# Fitting a helical minibinder to the loops of PurS

The site on PurS, a subunit of phosphoribosylformylglycinamidine synthase from a Nitrososphaerota archaeon, poses a mixed chemical problem. Its loops set hydrophobic side chains among charges and exposed backbone groups, and a binder has to cover the former while accommodating the latter.

The target sequence: MTTVSEFKIDLLISPKPELRNPEGDTILQDLLLRNNFDYVTSVSVSKVIQLIVKADDLDDAKNKATIICDELRLYNPLVSSCTIRGTE

The starting binder, an 89-residue minibinder: SQEEYEKLIDELSEQLEEIIRKGDPNIRFRIAQALGDFLLVFESAAADGAISPEMLGKLREALDKVDAGGYASTPEARSYREQLAKFLQ

Structure prediction before any mutation:
Amino acid sequence: MTTVSEFKIDLLISPKPELRNPEGDTILQDLLLRNNFDYVTSVSVSKVIQLIVKADDLDDAKNKATIICDELRLYNPLVSSCTIRGTE
Amino acid sequence: SQEEYEKLIDELSEQLEEIIRKGDPNIRFRIAQALGDFLLVFESAAADGAISPEMLGKLREALDKVDAGGYASTPEARSYREQLAKFLQ
């Protein structure tokens, strides 16, 4: 018998570093630097896809999320990367 | 670099061709994803001043194929298609 719980898993999808991040660049150049927040050196904007996953434990939930991300290809590794984060 | 952007567009174009040719069962999602990927690369290349005629030719070809099949059928895909078309103006 398996214990079934729900876990929040965040899929952080970011453009690869060699690609520009125009939204981040605009925030840095046109807002932060113009308002004297010049101690910020870089801004990057990424997408988060949040899953609520039924699983036995956090590791199981992460494995299920990885399978979904890879098998259904929720991100394209040619242009982006995916980091999986979970909460206890 | 312009060469790296051209390579990415070539690879994205091949992915789009395969999606259409195979009749992917999730084609609405795949087309939206593919157009978003094209847009990401084009926006990056534009910021670097690195859009080439080859990239534009590939974009025109890709949009023609998407249009011919009516594959830009979701609101997200239509939005990406509209933004991409601006590069061809």

All structures and binding outcomes here are computational estimates, and none has been measured. Each candidate is built on and compared with the template, the best design so far.

## V41Q

The binder's Val41, in helix 2, only grazes the target's Val79. Carrying V41Q, the binder is predicted to bind less well than the template, which stays. No reliable pose emerges, and so marginal a contact hardly explains the loss.

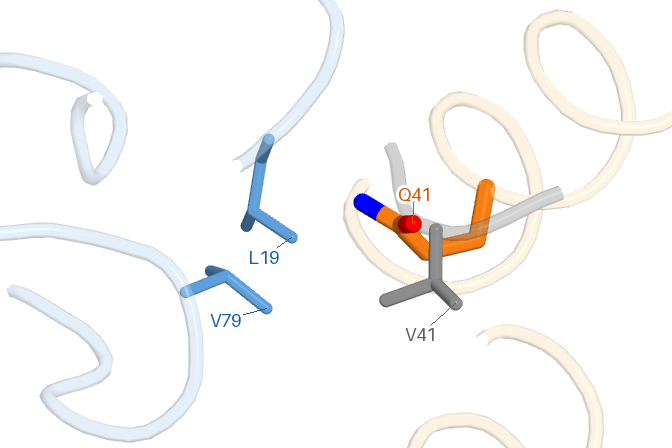
V41Q near the target's Leu19 and Val79, with the old side chain gray, the new one orange and target residues blue. Only one of the repeated predictions is pictured each time, with dashes for its possible hydrogen bonds; the text goes by what most predictions agree on, which may be fewer bonds.

## Q15N

In binder helix 1, Gln15 hydrogen-bonds to the target's Asn76 and rests against Leu78. After Q15N, the binder is predicted to bind more loosely, so Gln15 remains. The variant's placement is uncertain, but the shorter amide may sit awkwardly here.

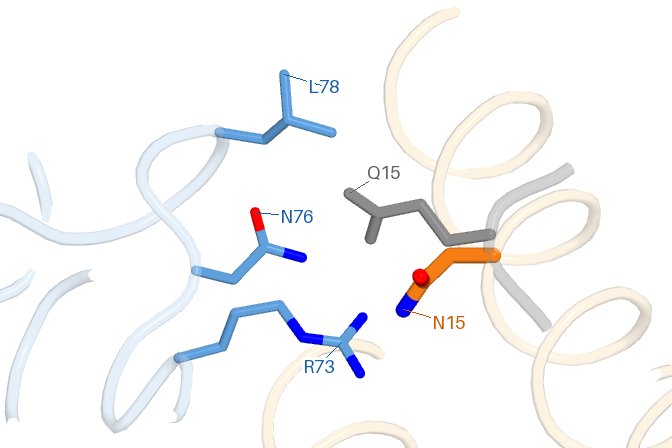
Q15N beside the target's Arg73, Asn76 and Leu78.

## E11I

The binder's Glu11 leans on the target's Leu78. The modelled interface after E11I is plausibly as stable as before, and the template is kept. Isoleucine touches the same leucine, suggesting that this contact needs no negative charge.

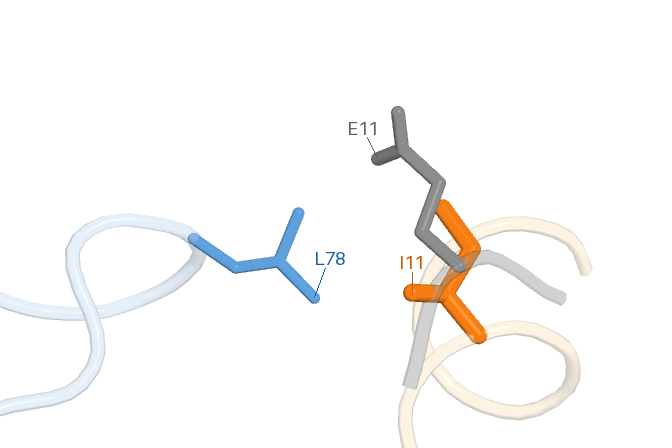
E11I next to the target's Leu78.

## S44V

Ser44 of the binder lies against the target's Leu19 and Arg20, hydrogen-bonding to the Arg20 backbone. In predicted binding, S44V makes the binder inferior to the template and is dropped. Valine touches Arg20 and Pro22 but has no hydroxyl for that bond. The binder's Leu40 also loses the target's Pro15 and Leu19, so the branched side chain may disturb nearby packing.

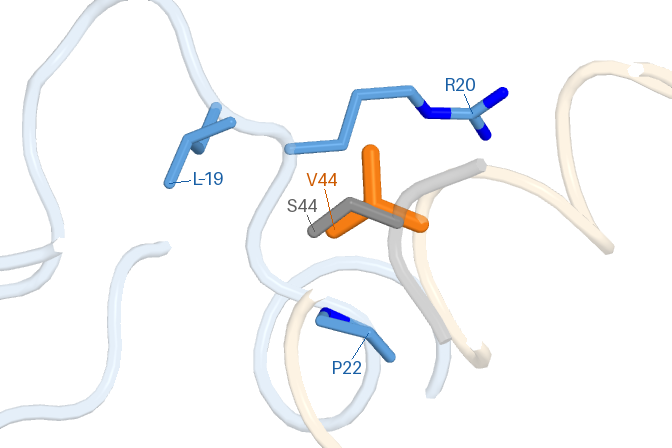
S44V among the target's Leu19, Arg20 and Pro22.

## L12N

The binder's Leu12 nestles against the target's Val79. L12N sharply decreases predicted affinity and is discarded. The complex cannot be modelled with confidence, probably because a polar amide is a poor partner for valine's hydrocarbon surface.

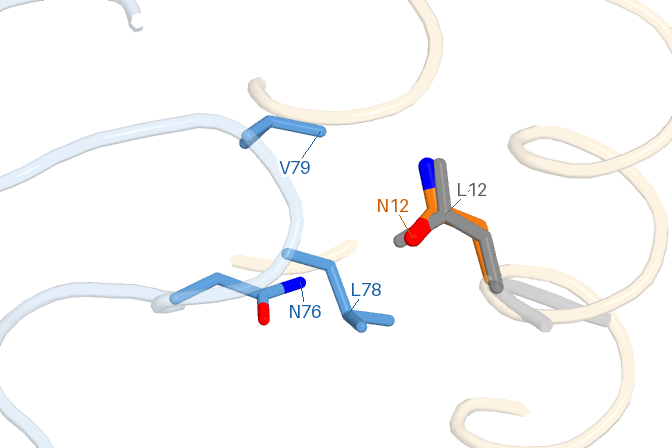
L12N facing the target's Asn76, Leu78 and Val79.

## Q15N + R30N + Q33M + E43I

The binder's Gln15 meets the target's Asn76 and Leu78, and Glu43 meets Pro22. Binder Arg30 hydrogen-bonds to the target backbone at Leu72 and Arg73, and Gln33 does so at Arg73. So here's the deal with this variant: it is predicted to bind far worse, and the template stands. No dependable pose results. Several hydrogen bonds are put at risk together, but only Q15N has been tested alone.

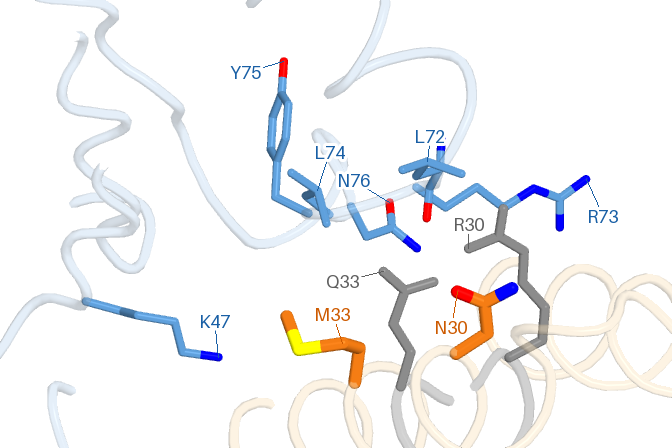
Q33M and R30N near the target's Lys47 and its Leu72 to Asn76 stretch.

## Q15G

This mutation removes the binder's Gln15 side chain, which touches the target's Asn76 and Leu78. Carrying Q15G, the binder is essentially unchanged in predicted binding, and the template stays. Glycine makes no lasting contact, but the target's Arg73 gains a salt bridge with binder Asp24 and packing with binder Arg30, which may compensate. Lost reach alone, then, does not readily explain the Q15N result.

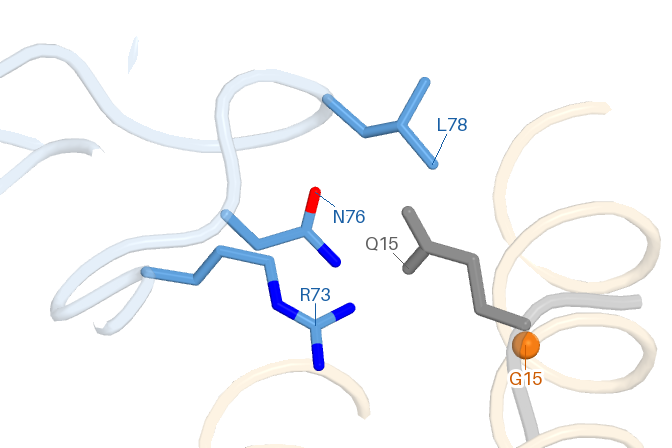
Q15G beside the target's Arg73, Asn76 and Leu78.

## E11D + L12N + V41I

The binder's Glu11 contacts the target's Leu78, Leu12 contacts Val79, and Val41 brushes that same valine. After these mutations, the binder is expected to bind much more loosely, and none is kept. The pose is unreliable. L12N is similarly damaging alone and could account for the result.

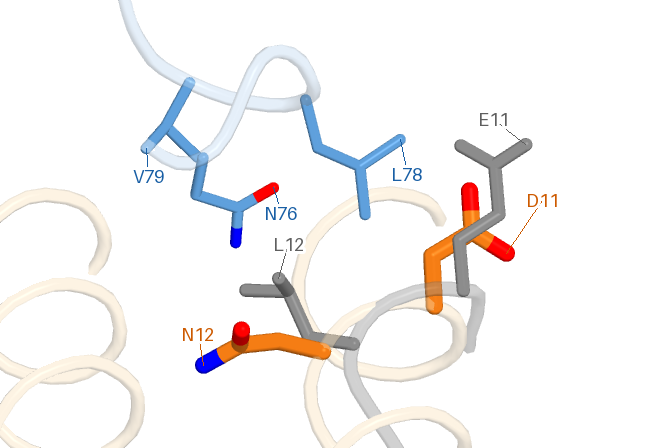
L12N and E11D opposite the target's Asn76, Leu78 and Val79.

## Q15K + F29I + R30P + V41Y

Binder Gln15 and Arg30 hydrogen-bond to the target's Asn76 and Leu72–Arg73 backbone, respectively. Binder Phe29 skims the target's Arg73 and Leu74, while Val41 skims Val79. The mutated interface is computed to be far less stable, so the template remains. The prediction settles on no clear arrangement. Proline may disrupt helix 2, though its effect is not isolated.

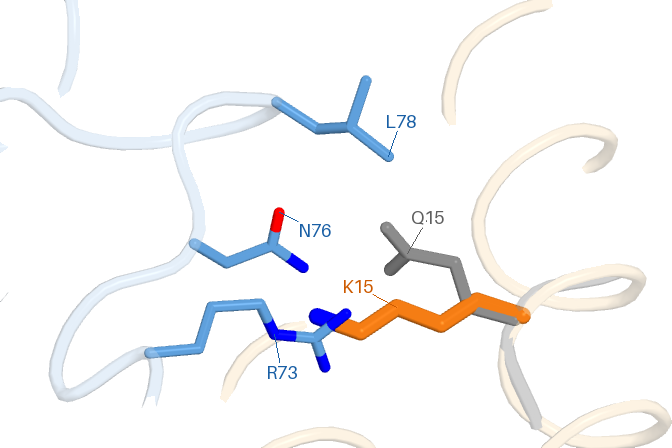
Q15K, laid onto the template's pose, near the target's Arg73, Asn76 and Leu78.

## L12E + Q15Y + Q33N

The binder's Leu12, Gln15 and Gln33 engage the target's Val79, Asn76 and Leu78, and Arg73 backbone, respectively. In predicted binding, this trio makes the binder far inferior to the template and is set aside. No trustworthy pose appears. A charge facing Val79 is one suspect, but the other mutations may contribute.

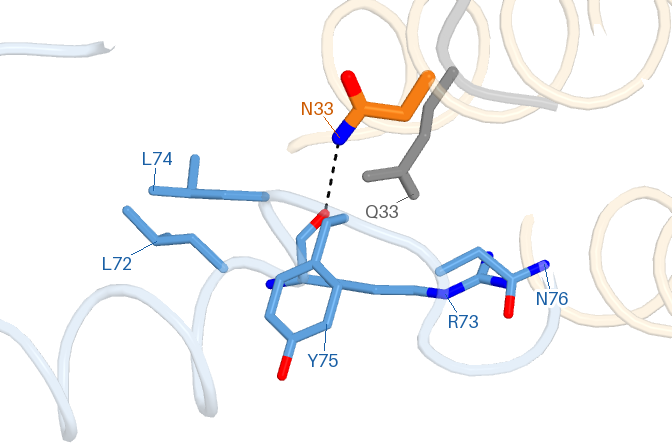
Q33N alongside the target's Leu72 to Asn76 stretch.

## R30Q

The binder's Arg30 hydrogen-bonds to the backbone of the target's Leu72 and Arg73. R30Q decreases predicted affinity, so arginine stays. With no secure pose to inspect, one can only infer that glutamine is too small to engage this backbone well.

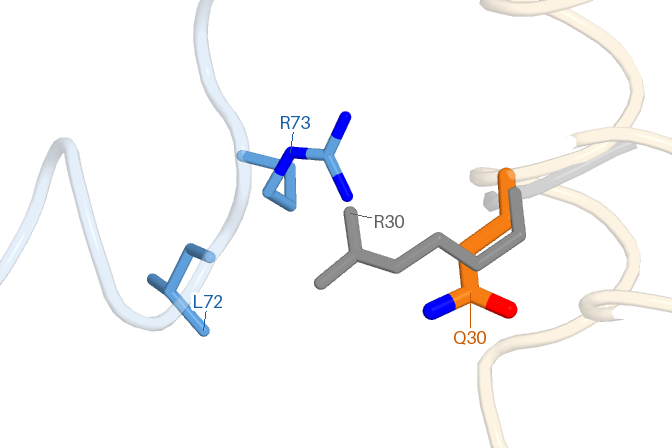
R30Q near the target's Leu72 and Arg73.

## E4L + E11K + K58R

Of these binder residues, only Glu11 steadily touches the target, at Leu78. The variant is predicted to bind better and becomes the template. Leu4 now lies against the target's Glu18, Lys11 keeps the Leu78 contact, and Arg58 in helix 3 makes none. Added packing and the removal of negative charge near Glu18 may help, but the credit cannot be divided.

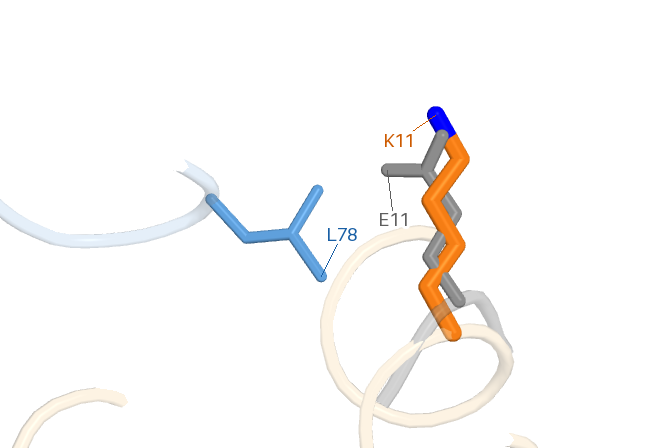
E11K next to the target's Leu78.

## L4R + L40A + E43Q

The binder's Leu4 touches the target's Glu18, Leu40 spans Pro15, Leu19 and Val79, and Glu43 touches Pro22. Carrying these mutations, the binder is impaired in predicted binding, and the template is retained. Arg4 forms a salt bridge with Glu18, and Gln43 stays on Pro22. Ala40, however, reaches only Pro22, and the lost hydrophobic packing may outweigh the new ion pair.

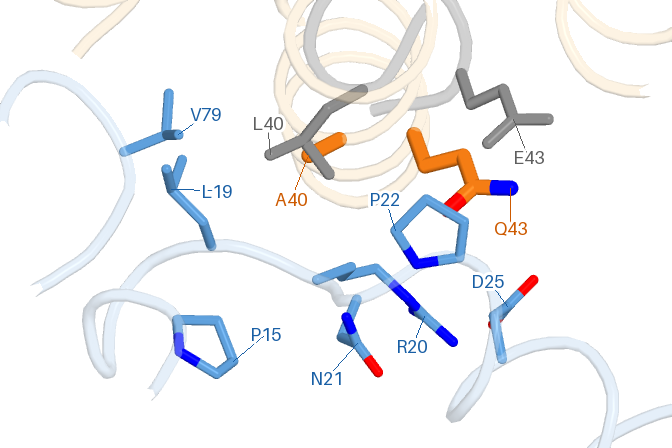
L40A and E43Q with the target's Pro15, Leu19 to Pro22, Asp25 and Val79.

## R30Y

The binder's Arg30 still bonds to the target backbone at Leu72 and Arg73. After R30Y, the binder is predicted to bind tighter, and this is the new template. Tyrosine hydrogen-bonds to the Arg73 backbone and packs against that residue, while binder Gln33 trades a bond to the target's Leu74 backbone for one to Arg73. Unlike glutamine, tyrosine offers a long reach and a broad ring, which may explain the difference. It also removes a positive charge near Arg73.

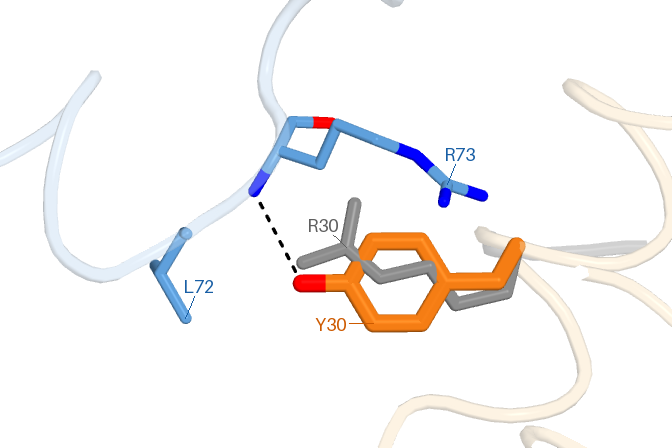
R30Y near the target's Leu72 and Arg73.

## A34S + E43Q + A47G + D64A

Binder Glu43 rests on the target's Pro22 and Ala47 on Arg20; Ala34 and Asp64 have no stable contacts. The modelled interface after these mutations is plausibly more stable, and all four carry forward. Ser34 hydrogen-bonds to the target's Arg73, Gly47 bonds to Arg20 through its own backbone, and Gln43 keeps Pro22. Ala64 stays out of contact. The added hydrogen bonds may help, though no mutation is isolated.

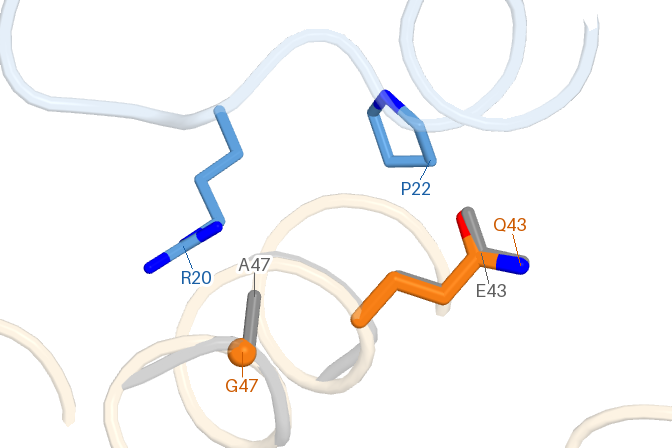
E43Q and A47G beside the target's Arg20 and Pro22.

## G47D

The backbone of binder Gly47 hydrogen-bonds to the target's Arg20. G47D is expected to leave the binder inferior to the template, so glycine stays. Aspartate forms a salt bridge with Arg20 but also approaches the target's Asp25, and binder Leu40 loses the target's Pro15 and Pro22. Repulsion and disturbed packing probably cost more than the bridge returns.

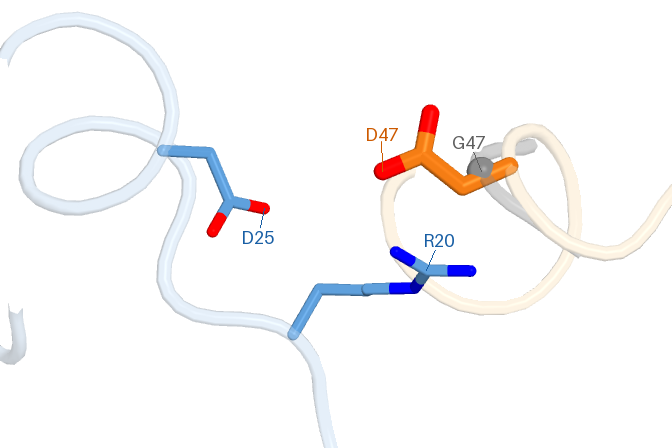
G47D near the target's Arg20 and Asp25.

## Q43N

The binder's Gln43 sits against the target's Pro22. Q43N increases predicted affinity and joins the template. Asparagine keeps Pro22 and adds hydrogen bonds to the target's Arg20 backbone and Asp25. Nearby packing shifts, with binder Leu39 taking up Pro22 and Leu40 moving to the target's Arg20 and Asn21. The shorter amide seems better placed to bridge these polar groups.

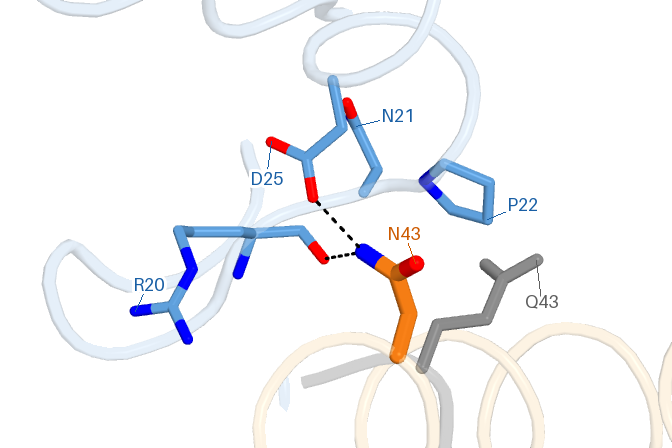
Q43N among the target's Arg20, Asn21, Pro22 and Asp25.

## L12R

Binder Leu12 covers the target's Val79. This variant is predicted to bind far worse and is not kept. No credible pose is found. As with asparagine here, a polar group probably fits badly against a hydrophobic partner.

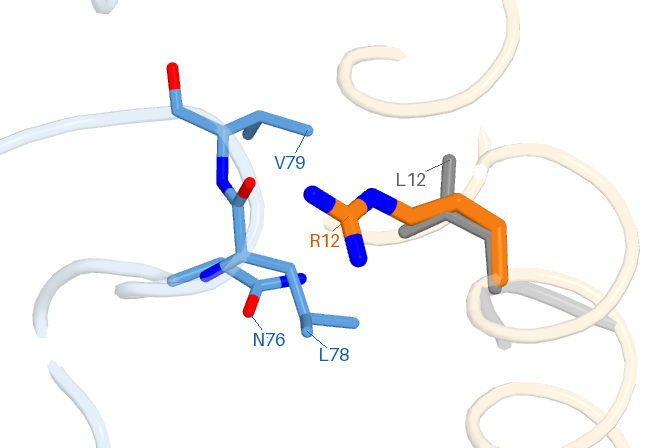
L12R, laid onto the template's pose, facing the target's Asn76, Leu78 and Val79.

## E82R

Glu82, in binder helix 4, has no persistent target contact. Carrying E82R, the binder is about unchanged in predicted binding, so the template stands. Arginine makes no contact either, and the charge reversal is probably too distant to matter.

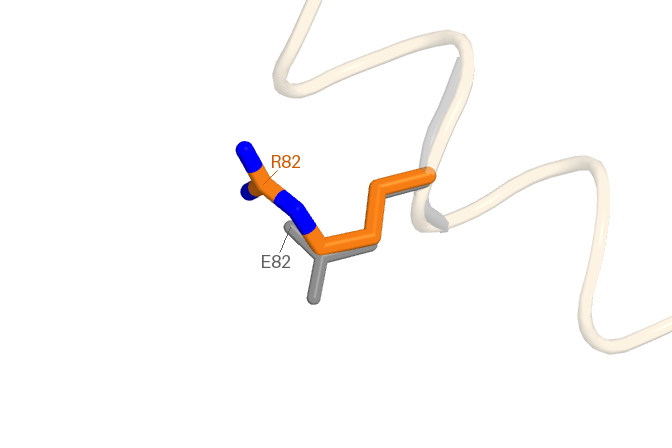
E82R, with no target residue close enough to be drawn.

## The resulting binder

The best design carries E4L + E11K + R30Y + A34S + E43N + A47G + K58R + D64A. It is predicted to bind far better than the starting binder, with a confidently modelled interface.

Its sequence: SQELYEKLIDKLSEQLEEIIRKGDPNIRFYIAQSLGDFLLVFNSAAGDGAISPEMLGRLREALAKVDAGGYASTPEARSYREQLAKFLQ

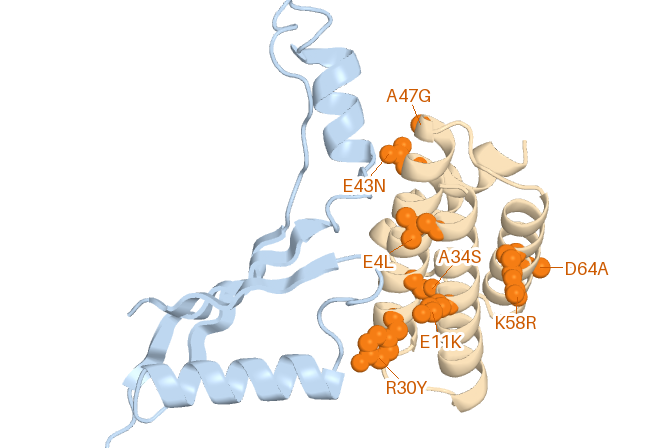
The final complex, with the target pale blue, the binder pale orange and side chains that differ from the start as orange spheres.

## What this target wants

The predictions favor a hydrophobic center, with binder Leu12 on the target's Val79 and Leu40 across Pro15, Leu19 and Val79. Binder Tyr5 and Leu8 add cover on Leu19.

Around it, they favor well-placed hydrogen bonds. Small polar side chains at binder positions 43 and 44, asparagine and serine, meet the target's Arg20 backbone, and Asn43 also reaches Asp25. Tyrosine suits binder position 30, where in the final model it packs on the target's Leu72 and bonds to its backbone. Binder Gln33, Asp37 and Asp48 pair with the target's Arg73, Asn76 and Arg20, though none is tested alone. Binder position 11 tolerates varied side chains, and position 15 accepts glycine as well as glutamine.

The predictions argue against polar or charged residues at binder position 12, asparagine at 15, glutamine at 30 or 41, valine at 44, aspartate at 47 and, less certainly, a shortened side chain at 40. They do not reward a new salt bridge that comes with lost packing or a nearby like charge.